Substitutions in a minibinder against a Chitinophaga YD repeat-containing protein

A tryptophan on a β-strand, with phenylalanines and acidic residues nearby, marks this site on a YD repeat-containing protein from Chitinophaga. The binder is a helical minibinder of 66 residues. All structures and outcomes here are computed predictions, and none has been tested experimentally.

Target sequence: MLKMAAGAAMLALIMTSCGKKDDNTPSVQQYLPLTVVDNEIGQVVDSFVFKNNIIQSVYTDNAGNGNWRYYYNFVYGTDGRCKKVEYVNTQNNKVEYTDSVAYNNDKITMTSWSIDNPSKSTYEYAMKNNLAVLMGSKDSIIREGRKYVNYTEYTLTGGNLTTMNIVSGTSNLDGSGKSSYTYTYNYFYDNKPNGFQYAFEKNPFLYFYMVTYDEFLEVPRGAGNFTKRTFTANSNGNTSSNTFEAINTYNAETGFLQTQKLTDGDGAAWDFKYNFRKAD

Starting binder sequence: MRVSNQEWADSFMAVISGEMSLDEFKEFFSKVDFNKRRLLLFVHTSFGGYPDKELVKQIEDIIKSL

Computed backbone of the complex, before any changes:
């Protein structure tokens, strides 16, 4: 094979049971993210590195002068799935933090530790169709005479994360001394293509994880681009809400997100530019 | 020093729940390298609707001070 566009079309053909790639239809061009720029300070805040069109590293150092302090390094198993994410200090090449990812048919276990603290944090995700639907457990645990529950539920619709529910609660065994909170996020998307999708197509959990908690993942992305989040919190019966919105511009040639300006209406604003390149 | 994205989220939840004081939060993050603007965006996107607005502001002020 051939050009990357043709290679990706062959992969898509395999995924769709073959035979529908029309010889008269141009192959869909595939793109890779190149950089993310913080437009308010004119600084590149992420730079993406690929090997054979597979994401290898993301440099995230934003010291403001082009000297990258850190990068994420992605380590792949023989099955092609990301088994480890390393956070590496460019000055001394030390791995300062590691996320280790273990895959089971319907579960993913992520174990995280740092060089300075070998005590490991463990997170479990229930998976459905290669997408996280639950982190943690809805079952109560008992610790030192108290009951605890802590979980996050995810709803994905049409390739988009549409709802995230964070639930936490604690009480005495008899139900007294109750404290609880529930956070509900609803996400809305445009119908424009997501320029990150090809780069992570073989690693949907890595993409989900990086989208949720990574520096360049201010908002979730899926089949479409983020346009709005509504948020509702309930803490011990006290409620509040807010809305977080985006003003998007799009590259006329590709249809990909070009700029995204984010605001919560309180005068704070973030303005990012996304640059992409054709895949090899 | 760097911590995982999940440990950052856990730290915010610990402060919100009262398991971690604001002083402990400040001490923890004083040792961590991060992008201030993106971390503030993360706070706004994840916790901007939290009912205790004063606590969220205190968290943001700590981040800005580091």
């Amino acid at each position: 094979m051939l050009k990357m566009a043709a290679g990706a079309a062959m992969l898509a053909l395999i995924m769709t049971s073959c035979g529908k790639k029309d010889d008269n239809t141009p192959s869909v061009q595939q793109y890779l993210p190149l950089t993310v720029v913080d437009n308010e300070i004119g600084q590149v805040v992420d730079s993406f590195v690929f090997k054979n069109n597979i994401i290898q590293s993301v440099y995230t150092d934003n010291a403001g002068n082009g000297n990258w302090r850190y990068y994420y390094n992605f380590v792949y198993g023989t099955d092609g799935r990301c088994k480890k994410v390393e956070y590496v200090n460019t000055q001394n090449n030390k791995v300062e933090y590691t996320d280790s990812v273990a895959y089971n048919n319907d579960k993913i276990t992520m174990t995280s530790w740092s060089i300075d603290n070998p005590s490991k944090s463990t997170y479990e995700y229930a998976m459905k169709n290669n997408l996280a639907v639950l982190m943690g457990s809805k079952d109560s645990i008992i610790r030192e005479g108290r009951k605890y529950v802590n979980y996050t539920e995810y709803t994905l619709t049409g390739g988009n994360l549409t709802t995230m529910n964070i639930v936490s609660g604690t009480s005495n065994l008899d139900g007294s001394g109750k404290s609880s909170y529930t956070y509900t996020y609803n996400y809305f998307y445009d119908n424009k293509p997501n320029g990150f999708q090809y780069a992570f197509e073989k690693n949907p959990f890595l993409y989900f994880y990086m989208v949720t908690y990574d520096e360049f993942l201010e908002v979730p992305r899926g089949a479409g681009n983020f346009t709005k989040r509504t948020f509702t919190a309930n803490s011990n019966g006290n409620t509040s809400s807010n809305t977080f919105e985006a003003i998007n511009t799009y590259n006329a040639e590709t249809g990909f997100l070009q700029t995204q300006k984010l605001t919560d209406g309180d005068g704070a604003a973030w303005d990012f530019k996304y640059n992409f390149r054709k895949a090899d | 020093m760097r911590v995982s994205n999940q440990e950052w989220a856990d730290s915010f939840m610990a402060v919100i729940s009262g398991e971690m004081s604001l002083d402990e939060f400040k001490e923890f993050f004083s040792k961590v390298d991060f992008n201030k603007r993106r971390l503030l965006l993360f706070v706004h996107t994840s916790f901007g609707g939290y009912p205790d607005k004063e606590l969220v502001k205190q968290i943001e002020d700590i981040i800005k001070s580091l």

Each design is made from the baseline, the best binder so far, and compared with it.

The first design combines Met13→Leu in the binder's helix 1 with Ser46→Val in helix 3. The starting binder has no reliable placement on the target, so the old contacts are unknown. The pair is predicted to bind more tightly and becomes the baseline. Leu13 rests against target Tyr183, and Val46 against target Phe231. Nonpolar side chains plausibly suit these aromatic rings, though neither substitution can be credited alone.

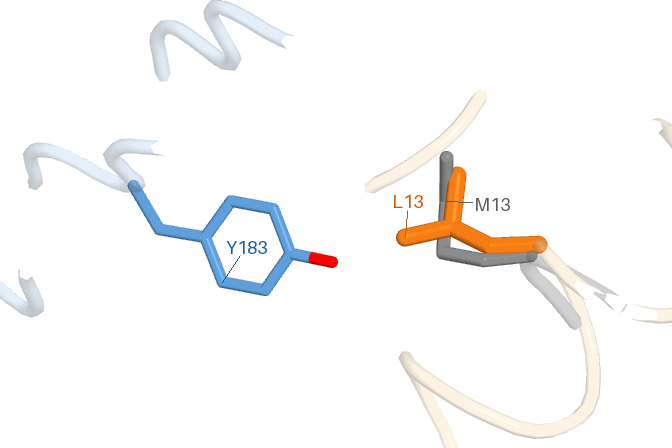
Met13→Leu beside target Tyr183, with the old binder laid onto the new pose, the old side chain gray, the new one orange and the target blue. In every panel, a dashed line is a polar contact in that particular model; the discussion ignores those that don't recur across predictions.

Gly48→Ser alters a binder loop residue that only grazes target Asn242 and Asp266. Predicted affinity falls, and Gly48 stays. The variant cannot be placed with confidence, so no new contacts explain the loss. The loop may need a backbone shape that glycine adopts more easily than serine.

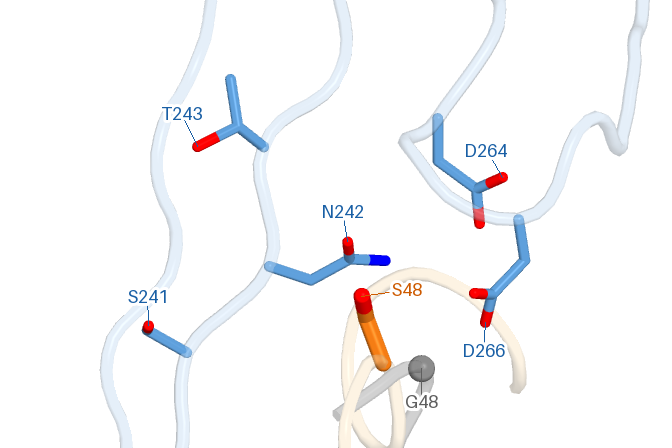
Gly48→Ser laid onto the earlier pose, near target Asn242, Asp264 and Asp266.

In helix 3, Leu41→Phe replaces a side chain lying against target Glu218, Phe244, Trp270 and Phe272. This design is predicted to bind more weakly and is set aside. The ring reaches target Arg229 and Leu262 but leaves Phe272. Binder Phe34 loses its backbone hydrogen bond to target Asn62, and binder Arg37 loses its packing against target Asp38 and its backbone hydrogen bond to Trp270. The bulkier residue probably pushes its neighbours out of position.

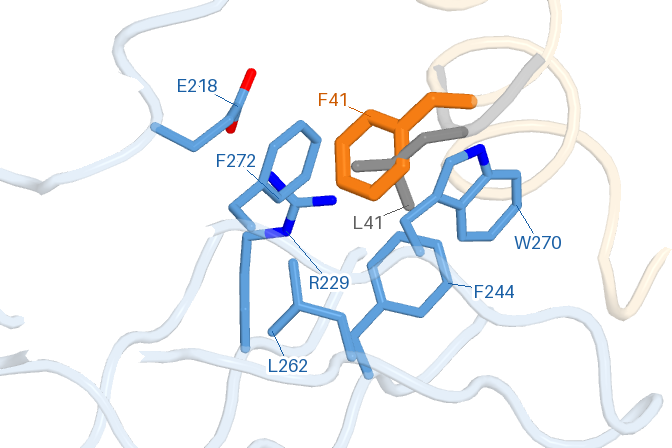
Leu41→Phe among target Arg229, Phe244, Leu262, Trp270 and Phe272.

His44→Arg changes a helix 3 residue that touches target Phe244, Ala268 and Trp270 and hydrogen-bonds to Asp264 and, through the backbone, Asn242. The substitution is expected to enhance affinity and is carried forward. Arg44 keeps the Asn242, Phe244 and Trp270 contacts and forms salt bridges with target Asp264 and Asp266. Longer and more dependably charged than histidine, arginine seems able to lie along the rings while reaching the acidic loop.

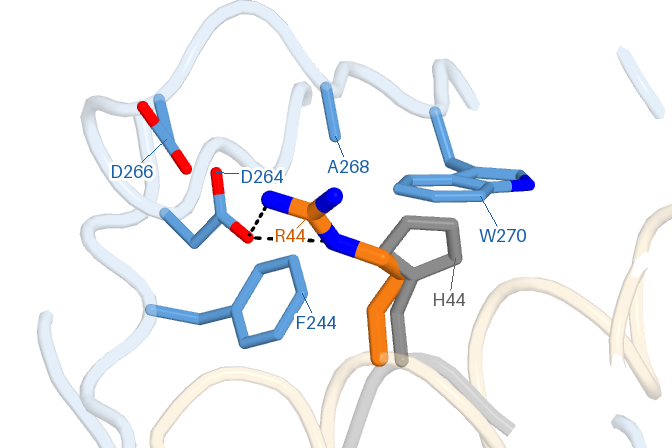
His44→Arg with target Phe244, Asp264, Asp266 and Trp270.

The next design pairs Arg44→Leu with Phe47→Ile, both in helix 3. Arg44 holds the salt bridges just described, while Phe47 has no persistent partner on the target. Predicted affinity falls sharply, and neither is kept. No dependable pose emerges. Leucine cannot pair with the aspartates, which is a likely cause, but the change at position 47 may contribute.

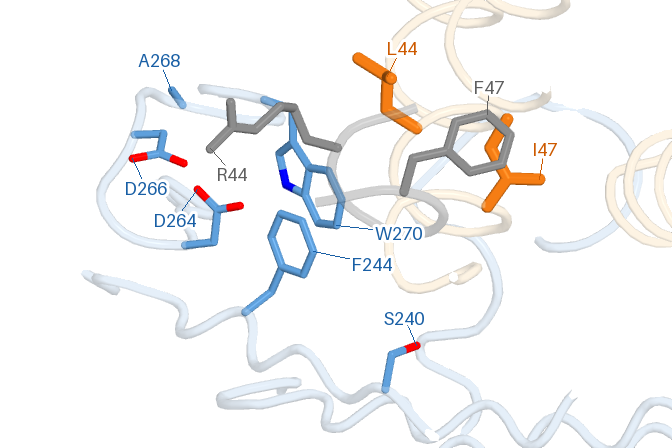
Arg44→Leu and Phe47→Ile near target Ser240, Phe244, Asp264 and Asp266.

Arg37→Asn shortens a helix 3 residue that lies across target Asp38, Glu40 and Ile41, with a salt bridge to Asp38 and a backbone hydrogen bond to Trp270. Predicted binding is about the same, so the baseline keeps arginine. Asn37 retains the backbone bond and hydrogen-bonds to target Asp38, Glu40 and Trp270. Binder Leu41 gains contact with target Glu218, while binder Arg38 loses a bond to the backbone of target Glu215. The new hydrogen bonds may roughly repay the lost salt bridge.

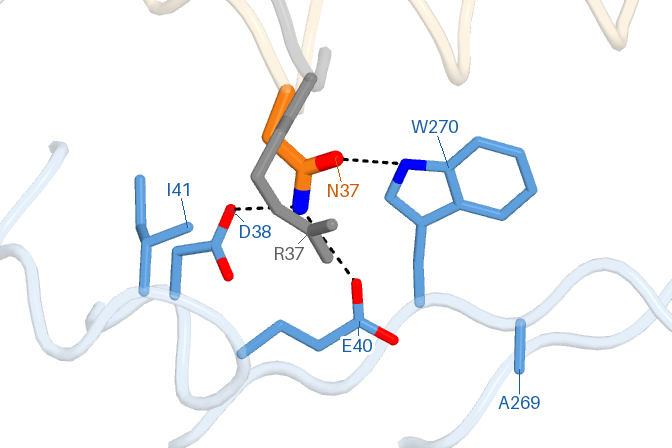
Arg37→Asn beside target Asp38, Glu40, Ile41 and Trp270.

Leu41→Lys exchanges the binder leucine that now touches target Phe244, Trp270 and Phe272. It is predicted to destabilize the complex severely, and leucine remains. The binder no longer settles into a trustworthy pose. Burying a charged amine among these rings is probably costly, even with acidic residues nearby.

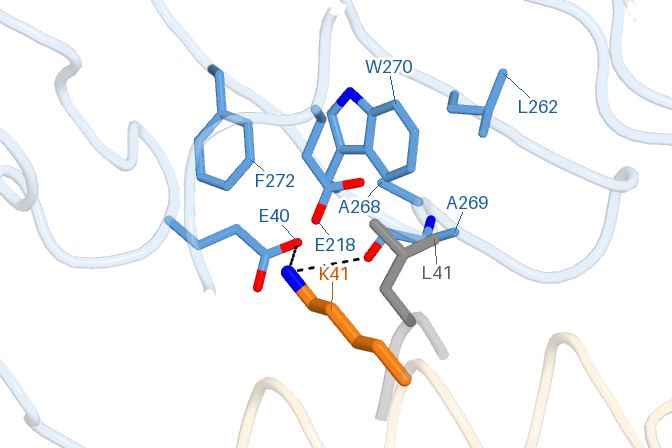
Leu41→Lys near target Glu218, Leu262, Trp270 and Phe272.

In the loop before helix 3, Asn35→Leu replaces a residue that touches target Gly64 and makes backbone hydrogen bonds with target Asn62 and Glu215. The change is expected to reduce affinity and is dropped. Leu35 meets target Val45 instead, and binder Arg37 stops packing against target Asp38. Since the lost bonds involve the backbone, asparagine may favor a loop shape that leucine does not.

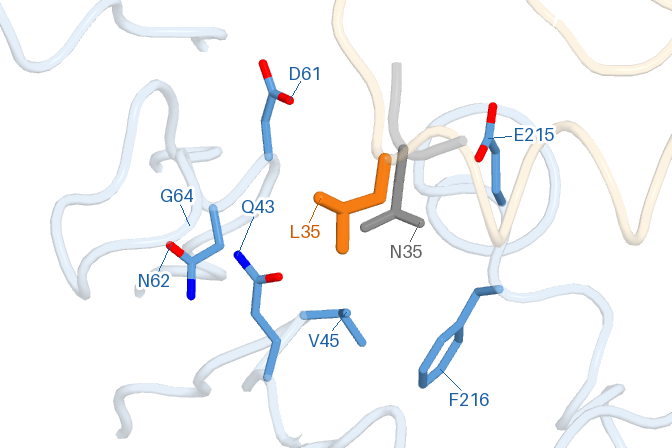
Asn35→Leu with target Val45, Asn62, Gly64 and Glu215.

Trp8→Lys and Leu13→Met come together in helix 1. Trp8 has no lasting target contact, whereas Leu13 touches target Tyr181, Tyr183, Ala233 and Ser235. Together they are predicted to boost binding, and this design becomes the baseline. Lys8 forms a salt bridge with target Glu215, and the restored Met13 keeps leucine's partners and adds Asn234. Binder Arg2 and Asp33 gain hydrogen bonds to target Tyr97 and Tyr87, respectively, and binder Arg38 trades its bond to the Glu215 backbone for a salt bridge with target Asp214. Better charge pairing and methionine's flexible reach could both help, but their effects are not separated.

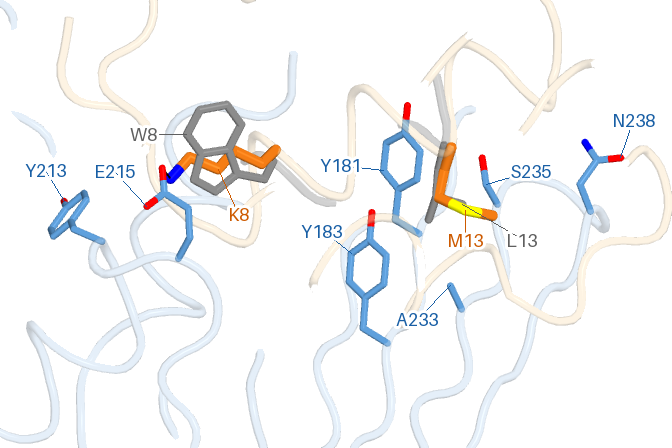
Trp8→Lys and Leu13→Met with target Tyr181, Tyr183, Glu215 and Ala233.

Further along helix 1, Ser17→Asp alters a residue that brushes target Ser235, Asn236 and Asn238. Predicted affinity is essentially unchanged, and serine stays. Asp17 hydrogen-bonds to these residues, and binder Tyr50 gains a backbone hydrogen bond to target Ser240. The new bonds may do little more than replace those that aspartate makes with water.

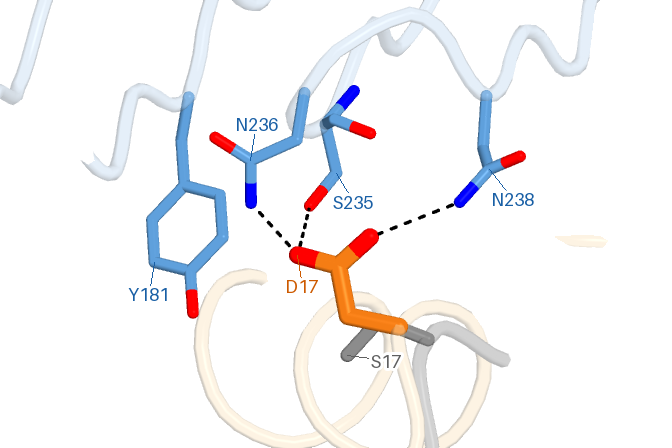
Ser17→Asp beside target Ser235, Asn236 and Asn238.

Thr45→Ile replaces a helix 3 residue that hydrogen-bonds to target Arg229 and leans on Phe231. The design is predicted to bind about as tightly as the baseline and is not adopted. Ile45 gives up the hydrogen bond but packs against target Arg229, Phe231 and Phe244, apparently an even trade.

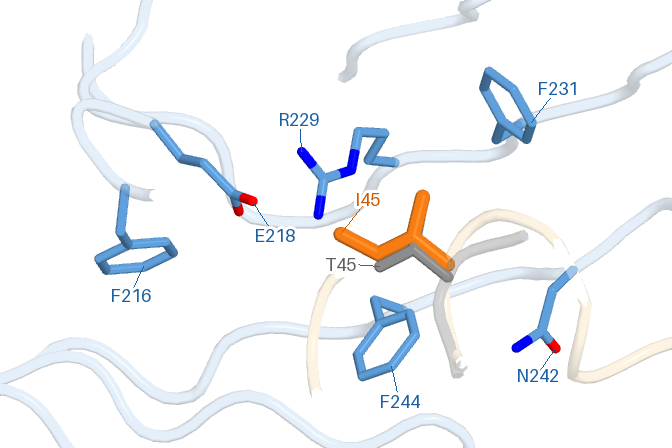
Thr45→Ile among target Arg229, Phe231 and Phe244.

Phe47→Leu changes a residue at the end of helix 3 that only skims target Ser240. Predicted affinity rises, and Leu47 joins the baseline. Leucine makes the same faint contact, so its own packing does not explain the gain. Binder Gly49 and Tyr50, however, gain backbone hydrogen bonds to Ser240, suggesting that leucine lets the following loop settle against the target.

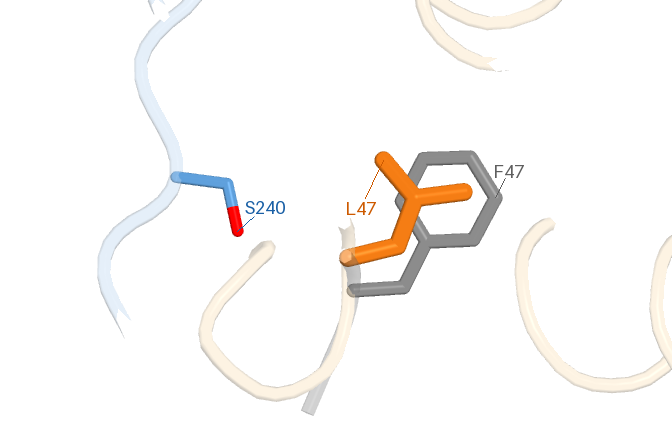
Phe47→Leu beside target Ser240.

Another design joins Val3→Leu, in the binder's opening loop, with Thr45→Trp. Val3 lightly touches target Tyr213, and Thr45 contacts target Phe231 and hydrogen-bonds to Arg229. The combination is predicted to diminish binding and is not kept. Leu3 remains peripheral, while Trp45 lies against Arg229 and Phe244 without the hydrogen bond or the Phe231 contact. Binder Asn35, Arg37 and Arg38 gain contacts, but binder Ala9, Asp33 and Arg38 lose their bonds to target Tyr183, Tyr87 and Asp214, respectively. Because isoleucine is tolerated at position 45, tryptophan's bulk is a likelier cause than the missing hydroxyl, although Leu3 cannot be excluded.

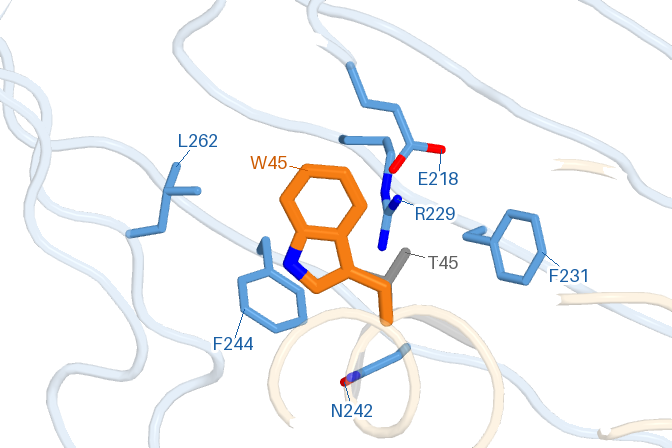
Thr45→Trp with target Arg229, Phe231 and Phe244.

Arg2→Val is combined with Leu47→Lys. In the opening loop, Arg2 lies against target Tyr87, Tyr97 and Tyr213, hydrogen-bonds with Tyr97 and Tyr209, and forms a salt bridge with Asp99. Leu47 just reaches target Ser240. This design is predicted to bind far more weakly, and the baseline stands. Val2 keeps only Tyr87, Lys47 finds no consistent partner, and the binder shifts. New contacts form with target Asn62 and Glu215, but binder Asn5 releases target Val211 and Thr212, and binder Asp10 leaves target Tyr181. Losing the arginine's network is a plausible cause, though Lys47 may share responsibility.

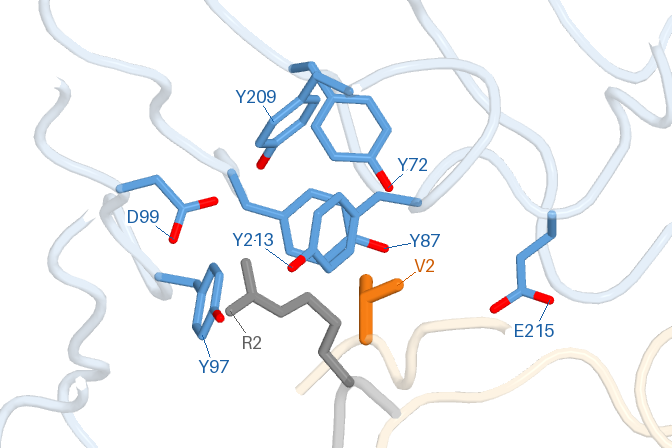
Arg2→Val among target Tyr87, Tyr97, Asp99, Tyr209 and Tyr213.

The best design overall is the baseline reached with Phe47→Leu, which also carries Trp8→Lys, His44→Arg and Ser46→Val. It is predicted to bind far more tightly than the starting binder, with a confidently modelled interface.

Its sequence: MRVSNQEKADSFMAVISGEMSLDEFKEFFSKVDFNKRRLLLFVRTVLGGYPDKELVKQIEDIIKSL

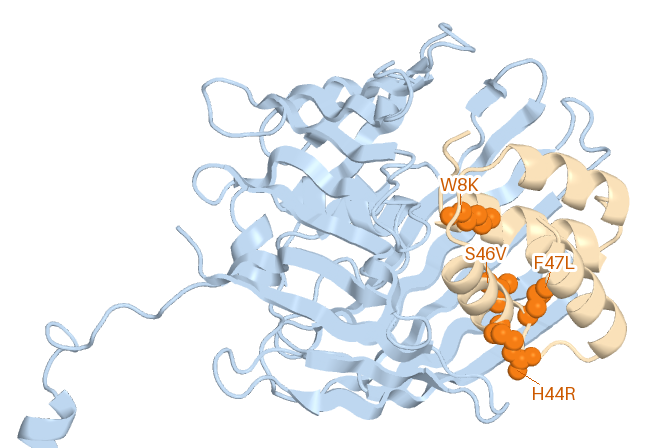
The whole complex, with the target pale blue, the binder pale orange and side chains that differ from the start as orange spheres.

The predictions favor a binder whose helix 3 sets moderately sized side chains against the target's aromatic strands. Binder position 41 prefers leucine against target Phe244, Trp270 and Phe272. Position 45 accepts threonine or isoleucine beside target Phe231, which binder Val46 also covers. On helix 1, methionine or leucine at position 13 fits against target Tyr181 and Tyr183.

Around this core, the predictions favor positive charges facing the target's acids, most clearly binder Arg44 at Asp264 and Asp266. Binder Arg2 at target Asp99 and Lys8 at target Glu215 fit the pattern, though both are tested only in paired substitutions, and binder Arg38, at target Asp46 and Asp214, is never varied. Binder position 37 takes arginine or asparagine. Around the ends of helix 3, Asn35, Leu47 and Gly48 are favored, perhaps for the backbone shape they allow. The changes to avoid are phenylalanine or lysine at 41, leucine at 35, serine at 48 and, less certainly, tryptophan at 45 or aliphatic replacements for Arg2 and Arg44.